Student: The target is small ribosomal subunit protein bS18 from Prochlorococcus marinus: MPNSIFKKQLSPIKPGDPIDYKDVELLKKFITERGKILPRRMTGLTSKQQRDLTLAVKRARIVALLPFVNPEG

The starting antibody Fv, numbered sequentially along each chain, is: VH: QVQLQQSGPRLVRPSQTLSLTCAISGDSISSGSSAWSWIRQSPSRGLEWLGRTYLDGSWENEYAVSVKSRITVNPDTSRNQFTLQLNSVTPEDTALYYCARVLARKGEPRIDYWGQGTLVTVSS VL: QSALTQPASVSGSPGQSITISCTGTSSDELDYELLTWYQQHPDKAPKVLLYYVNKRASGVSSRFSGSKSGNTASLTISGLQAEDQADYHCSSLGRDVEWVFGGGTKLTVL

Modelled complex:
């Protein structure tokens, strides 16, 4: 029931498509306002896509295309 | 100006731990705008990035695959310095070791300050 | 072997232009937009010359310029001077955000 609707709304990345750390607008769709990466159940990504997303976000932070996570709140 | 001053022993026996310290002046290790790295240089491998520490919510570390099982890089915020520990060294770890600051702004990262270098010899 | 290949040595006479190449083995393992060049004189630490392919670091002469095409970046030094004699290293970031360096090029000014 909730799987098909959430998949369509939360999975803008086709299987096999690369996740580019420079595509800041794409990456922002998968992080919270505090900068935390959304869990896989909310992103609708495959396990491989979720790992690739995590690496892309980390890379974007290190090169200052995305902000680091706030240490507290 | 930012300066990175290295210290530590220059001779280490095989199987022991290589330990180096990098003291920072002119910047804060906790500024959140830089990554703090160790790099080594040898005739056979050239320049080789070893790892880094940086503040992203909490202190994070990332290490080169070639040394990941043996390396630790630790920040020391009270002394404004960071350390390298490389366990179980062999003569192949003989190299000139540098600490370095990576400046990253607007997606344009570069290593903009280097320590003076410490030649570490691993031999019995 | 390094993922970035540089010639071992290059030479030129004062006033000439020389080019040092830096070529990657795979287009999707390194970010060639982040290609960086370092100059290293004997017994000294490297210092950044160019970053982001062609941006000059503060205080670097306009005689130093950079370009890239596909997997190959080039450092060009025009108006070669004796103090340009040094080792030159290219570098970029890999997929795991590790810094990768070329093997280095020794420039001799004749």
């Amino acid at each position: 029931m909730p799987n098909s609707i959430f998949k369509k709304q939360l999975s803008p990345i086709k299987p096999g498509d690369p996740i580019d750390y420079k595509d800041v607008e794409l990456l922002k769709k998968f992080i919270t306002e505090r900068g935390k990466i959304l869990p896989r159940r909310m992103t609708g990504l495959t396990s491989k896509q979720q790992r690739d997303l995590t690496l892309a976000v980390k890379r974007a932070r290190i090169v200052a295309l995305l902000p680091f996570v706030n240490p507290e709140g | 100006q930012v300066q990175l001053q290295q210290s530590g022993p220059r001779l280490v026996r095989p199987s022991q731990t290589l330990s180096l310290t990098c003291a920072i002046s002119g910047d804060s290790i906790s500024s959140g705008s830089s990554a703090w790295s160790w790099i080594r240089q040898s005739p056979s491998r050239g320049l080789e990035w070893l790892g880094r520490t940086y503040l992203d919510g909490s202190w994070e570390n990332e290490y080169a695959v070639s040394v990941k099982s043996r390396i630790t890089v630790n920040p020391d915020t009270s002394r404004n310095q960071f350390t390298l520990q490389l366990n179980s060294v062999t003569p192949e770890d003989t190299a000139l070791y540098y600490c370095a600051r990576v400046l990253a702004r607007k997606g344009e990262p570069r290593i903009d300050y280097w320590g003076q270098g410490t030649l570490v010899t691993v031999s019995s | 072997q390094s993922a970035l290949t540089q010639p071992a040595s290059v030479s030129g006479s004062p006033g000439q232009s020389i080019t040092i190449s830096c070529t990657g083995t795979s287009s999707d393992e390194l970010d060639y937009e982040l290609l960086t060049w370092y100059q290293q004189h004997p017994d000294k630490a490297p210092k950044v010359l160019l970053y982001y392919v062609n941006k000059r670091a503060s205080g670097v002469s306009s005689r130093f310029s950079g370009s890239k095409s596909g997997n190959t970046a080039s450092l060009t030094i025009s108006g070669l001077q004796a103090e340009d004699q040094a080792d030159y290293h290219c570098s970029s970031l890999g997929r795991d955000v590790e810094w990768v360096f070329g093997g280095g090029t020794k420039l001799t000014v004749l």

Tutor: All the structures and binding changes here are computed predictions, not experimental observations.

Student: What does heavy K106R+P109V do?

Tutor: It is predicted to destabilize the complex, so the starting design stays. Originally, heavy P109 rests against target V63, while heavy K106 grazes target V63, A64 and L65. The mutant cannot be placed reliably, so its contacts offer no explanation.

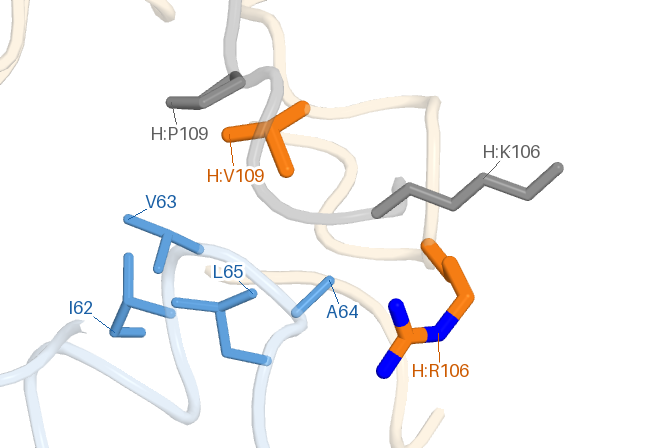
Heavy K106R+P109V beside target I62, V63, A64 and L65, with old side chains gray, new ones orange and target residues blue. These views use one predicted model apiece and draw its polar contacts as dashes; the text counts only contacts that most of the models share.

Student: And light D31F+L93F?

Tutor: Predicted binding is weaker. Light D31 hydrogen-bonds to target Y21 and forms salt bridges with target K22 and R59, while the light L93 backbone bonds to that same arginine. Phenylalanine cannot replace aspartate's charge, a plausible cost, although the mutant's pose is uncertain.

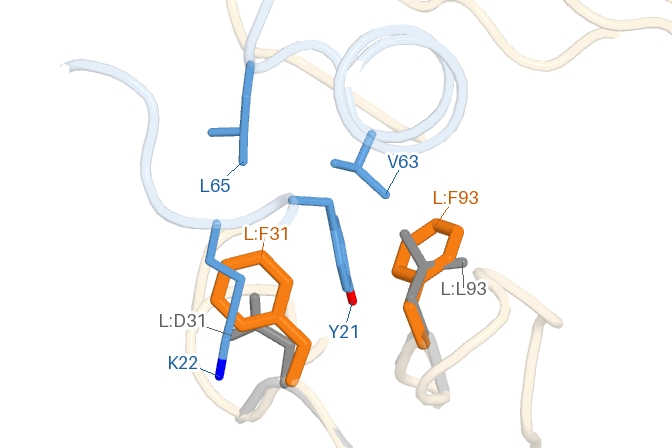
Light D31F+L93F near target Y21, K22, V63 and L65, with the old binder overlaid on the new pose.

Student: How about heavy G57L+K106L with light E33D?

Tutor: That ranks worse. Heavy G57 makes a backbone hydrogen bond with target V69, whereas heavy K106 and light E33 only brush the target. Leucine might disturb a backbone shape that glycine allows, but without a dependable pose, no one mutation can be blamed.

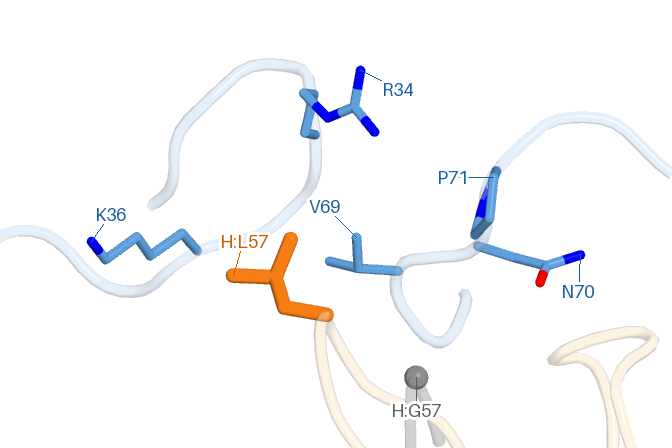
Heavy G57L with target R34, K36, V69, N70 and P71.

Student: What happens with heavy A104S and light L34F?

Tutor: The pair is predicted to stabilize the complex and becomes the best design so far. Heavy S104 keeps alanine's contact with target V63 and adds a hydrogen bond to the target I62 backbone. Light F34 packs against target Y21 and V63, which leucine hardly reached. Either the new hydroxyl or the larger ring could be responsible. Nearby, target R59 trades light D31 and L93 for a salt bridge with light D96 and a bond to the light R95 backbone.

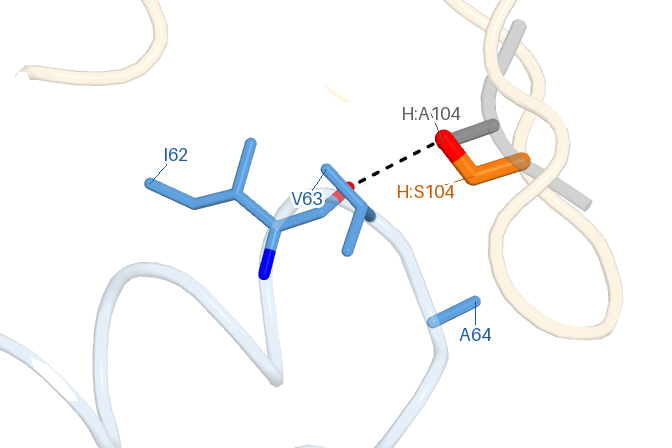
Heavy A104S beside target I62, V63 and A64.

Student: From there, what about heavy K106R+G107K?

Tutor: It is predicted to be damaging and is dropped. Heavy G107 bonds backbone to backbone with target V63 and A64; lysine gives that up and leans on target L65. Heavy R106 stays peripheral. The loop may need glycine's flexibility to approach closely, though contacts shift elsewhere too.

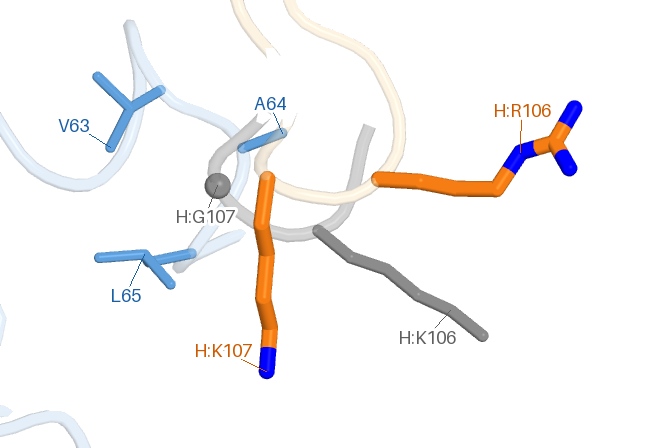
Heavy K106R+G107K with target V63, A64 and L65.

Student: And heavy K106R alone?

Tutor: Predicted binding is about the same, so it is not adopted. Arginine, like lysine, only skims target V63, A64 and L65. That points to heavy G107K as the likely problem in the previous mutant.

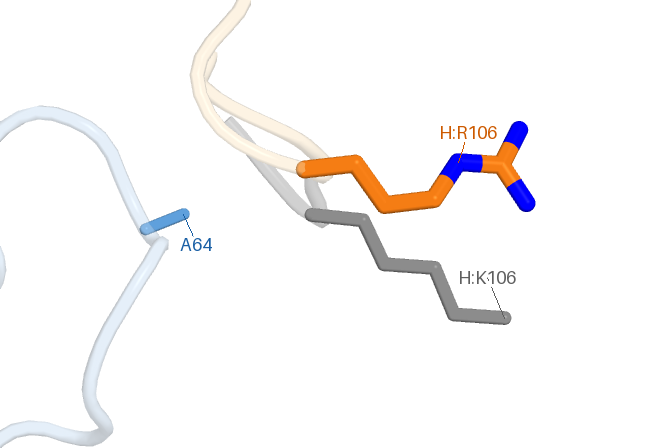
Heavy K106R next to target A64.

Student: What about heavy P109V alone?

Tutor: This ranks better and is now the best design so far. Valine sits against target V63 as proline did. Heavy S104 shifts its packing from target V63 to I62, while heavy G107 loses its bond to target V63 and light F34 its packing against target Y21. Removing proline's ring may let the loop settle differently, but the contacts do not clearly explain the gain. Since this mutation ranked worse alongside heavy K106R in the starting design, context seems to matter.

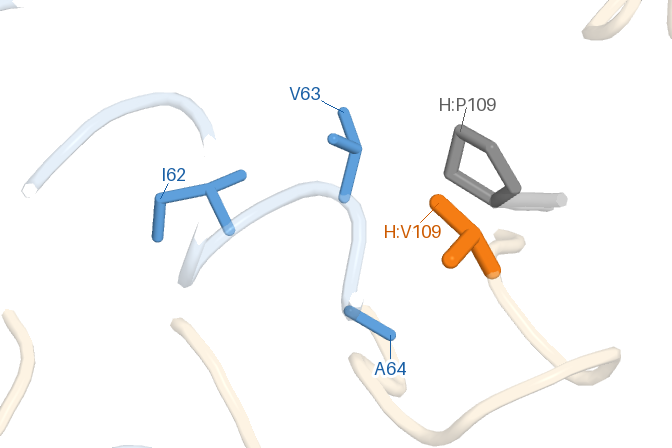
Heavy P109V beside target I62, V63 and A64.

Student: How does heavy S33T+K106R with light G94A fare?

Tutor: It is predicted to be tolerated, with no gain worth keeping. All three new residues merely graze the target. Light R95 gains a salt bridge to target D20, perhaps offsetting the lost contacts of light D96 with target R59 and light V97 with target I62.

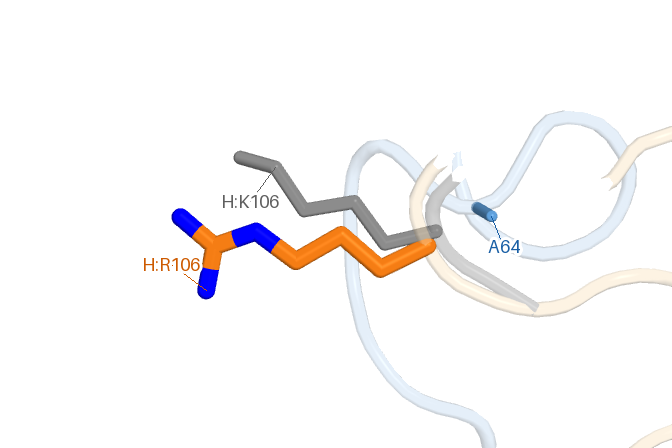
Heavy K106R near target A64.

Student: And heavy S33T with light E29D?

Tutor: The ranking hardly moves, and neither is kept. Heavy T33 just reaches target F68, and light position 29 makes no lasting contact with either acid, so little changes at the interface.

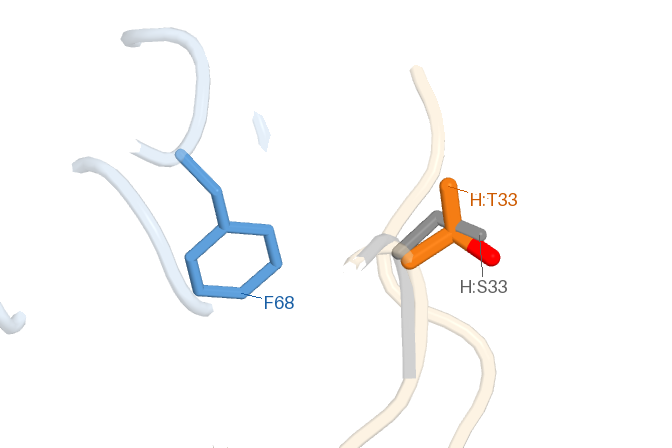
Heavy S33T beside target F68.

Student: What does heavy V109I do?

Tutor: Predicted binding is slightly weaker, so valine stays. Isoleucine still meets target V63, but heavy S104 no longer packs against target I62. The extra carbon may crowd a snug site.

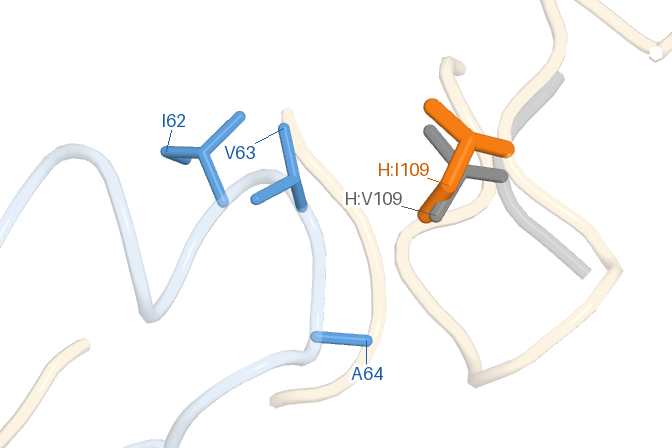
Heavy V109I with target I62, V63 and A64.

Student: What about heavy L55W+D56I+V109Y?

Tutor: It is predicted to destabilize the complex. Heavy D56 had a salt bridge with target R61 and a hydrogen bond to the target V69 backbone; isoleucine can make neither and lies against target F68. Heavy W55 loses leucine's contact with target P71, and the heavy G57 backbone bond goes too. Heavy Y109 covers both target I62 and V63, but I suspect the losses in the other loop dominate.

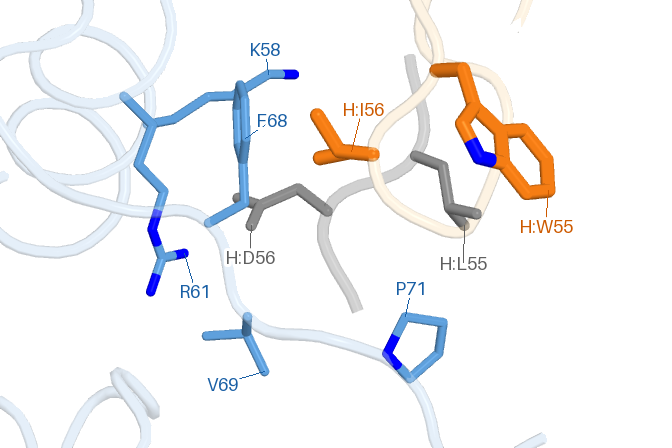
Heavy L55W+D56I among target K58, R61, F68, V69 and P71.

Student: And heavy E60Y with light D96G?

Tutor: That ranks far worse. Heavy E60 pairs with target K58, and light D96 with target R59. Removing both acids plausibly leaves this basic helix short of partners, though there is no trustworthy pose to confirm it.

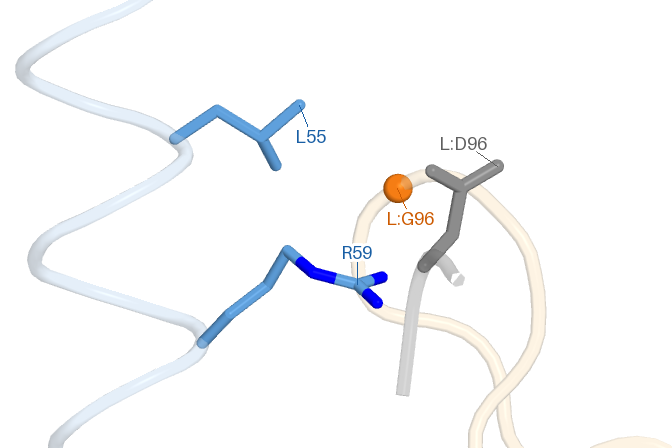
Light D96G with target L55 and R59.

Student: How about heavy Y54V+R105L with light V97W?

Tutor: Predicted binding is much weaker. Heavy Y54 lies against target I62 and F68, and light V97 against target R59 and I62, while heavy R105 is marginal. Shrinking the tyrosine could leave a gap, and tryptophan could overfill valine's space. Both are guesses, since the mutant's placement is unreliable.

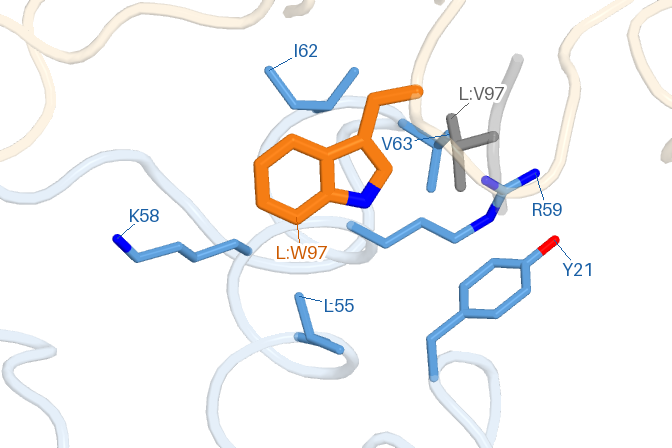
Light V97W among target Y21, L55, K58, R59, I62 and V63.

Student: What happens with heavy G32S+A35L+K106R?

Tutor: It is predicted to be advantageous, and all three mutations join the best design so far. Heavy L35 reaches target I62, where alanine made no steady contact, although heavy S104 stops packing there. Heavy positions 32 and 106 still only brush target F68 and A64, respectively. Leucine's added hydrophobic contact is the likeliest explanation, but no mutant isolates it.

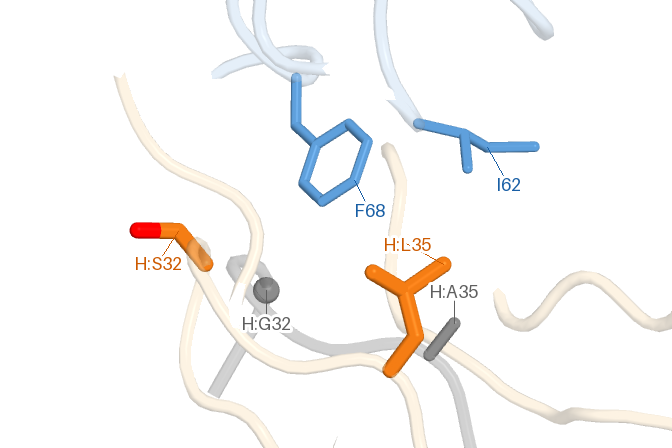
Heavy G32S+A35L beside target I62 and F68.

Student: On that background, what about heavy S33T with light G94A?

Tutor: It ranks about level and is set aside. Heavy T33 stays clear of the target. Light A94 gains a backbone hydrogen bond to target R59, but the salt bridges from heavy E60 and light D96 disappear, possibly an even trade.

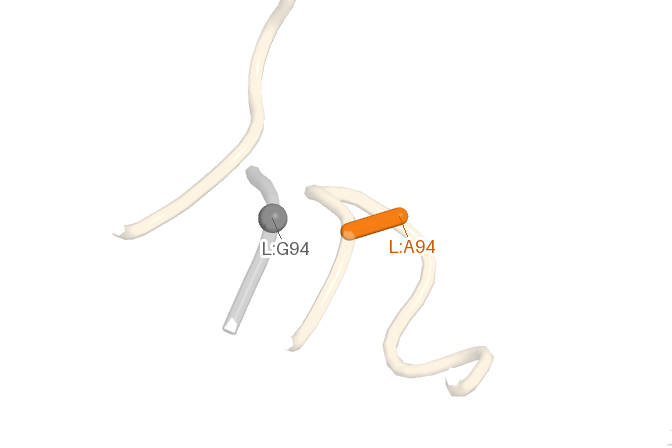
Light G94A, with no target residue near enough to draw.

Student: And light Y32D+G94A?

Tutor: Predicted binding is essentially unchanged, so neither is carried forward. Light position 32 has no steady contact before or after. Light A94 again bonds to target R59 through its backbone, but heavy R52 and Y54 lose their packing on target I62, which may cancel the gains.

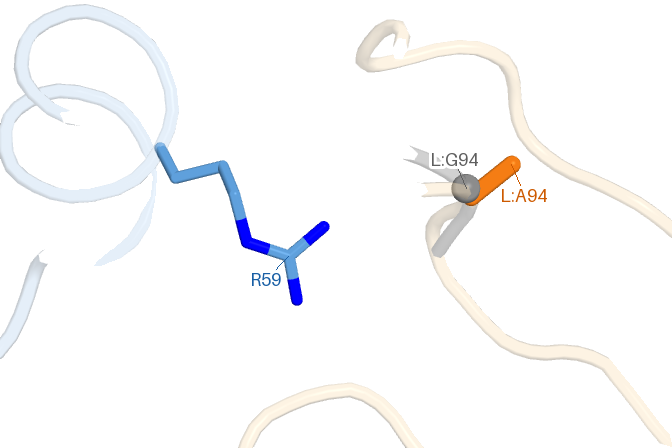
Light G94A near target R59, with the old binder overlaid on the new pose.

Student: What does light D31N+L93I+R95Y do?

Tutor: It is predicted to be tolerated, without improving on the best design so far. Light N31 hydrogen-bonds to target Y21 and K22 but lacks aspartate's salt bridge. Light I93 sits more fully against target V63, and light Y95 engages target D20 and Y21, where arginine only grazed target R59. Those additions may be balanced by target K22 losing its salt bridge to light E33 as well.

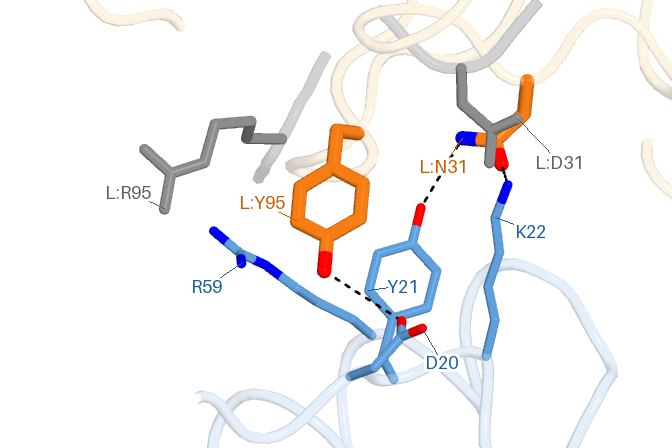
Light D31N+R95Y with target D20, Y21, K22 and R59.

Student: Which design comes out best overall?

Tutor: The one with heavy G32S+A35L+A104S+K106R+P109V and light L34F. It ranks far better than the start, with moderate confidence in its predicted interface: VH: QVQLQQSGPRLVRPSQTLSLTCAISGDSISSSSSLWSWIRQSPSRGLEWLGRTYLDGSWENEYAVSVKSRITVNPDTSRNQFTLQLNSVTPEDTALYYCARVLSRRGEVRIDYWGQGTLVTVSS VL: QSALTQPASVSGSPGQSITISCTGTSSDELDYEFLTWYQQHPDKAPKVLLYYVNKRASGVSSRFSGSKSGNTASLTISGLQAEDQADYHCSSLGRDVEWVFGGGTKLTVL

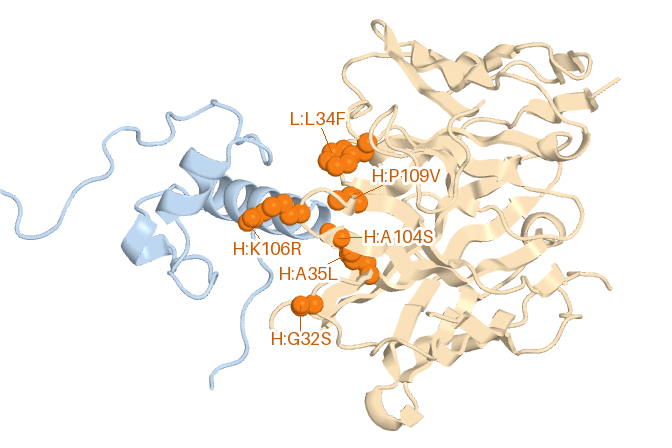
The whole final complex, with the target pale blue, the binder pale orange and side chains that differ from the start as orange spheres.

Student: So what does this target want from a binder?

Tutor: The predictions favor close, mostly hydrophobic packing around target I62, V63 and F68. Heavy L35, R52 and Y54 and light V97 surround I62, with the tyrosine also covering F68, while heavy V109 and light F34 meet V63. Size appears to matter: at heavy 109, valine ranks above proline and slightly above isoleucine. Small residues seem suited to approaching the target backbone, as serine does at heavy 104 and glycine at heavy 107.

Around that patch, they favor acids facing the target's basic residues: heavy D56 for R61, heavy E60 for K58, light D96 for R59, and light D31 and E33 for K22. Some of these salt bridges can be traded for other contacts, though with no predicted gain.

The predictions argue against lysine at heavy 107 and, judging only from combined mutations, against replacing those acids with hydrophobic residues or glycine, enlarging heavy G57 or light V97, or shrinking heavy Y54. Conservative changes at the fringe, such as heavy S33T or K106R, are expected to do little.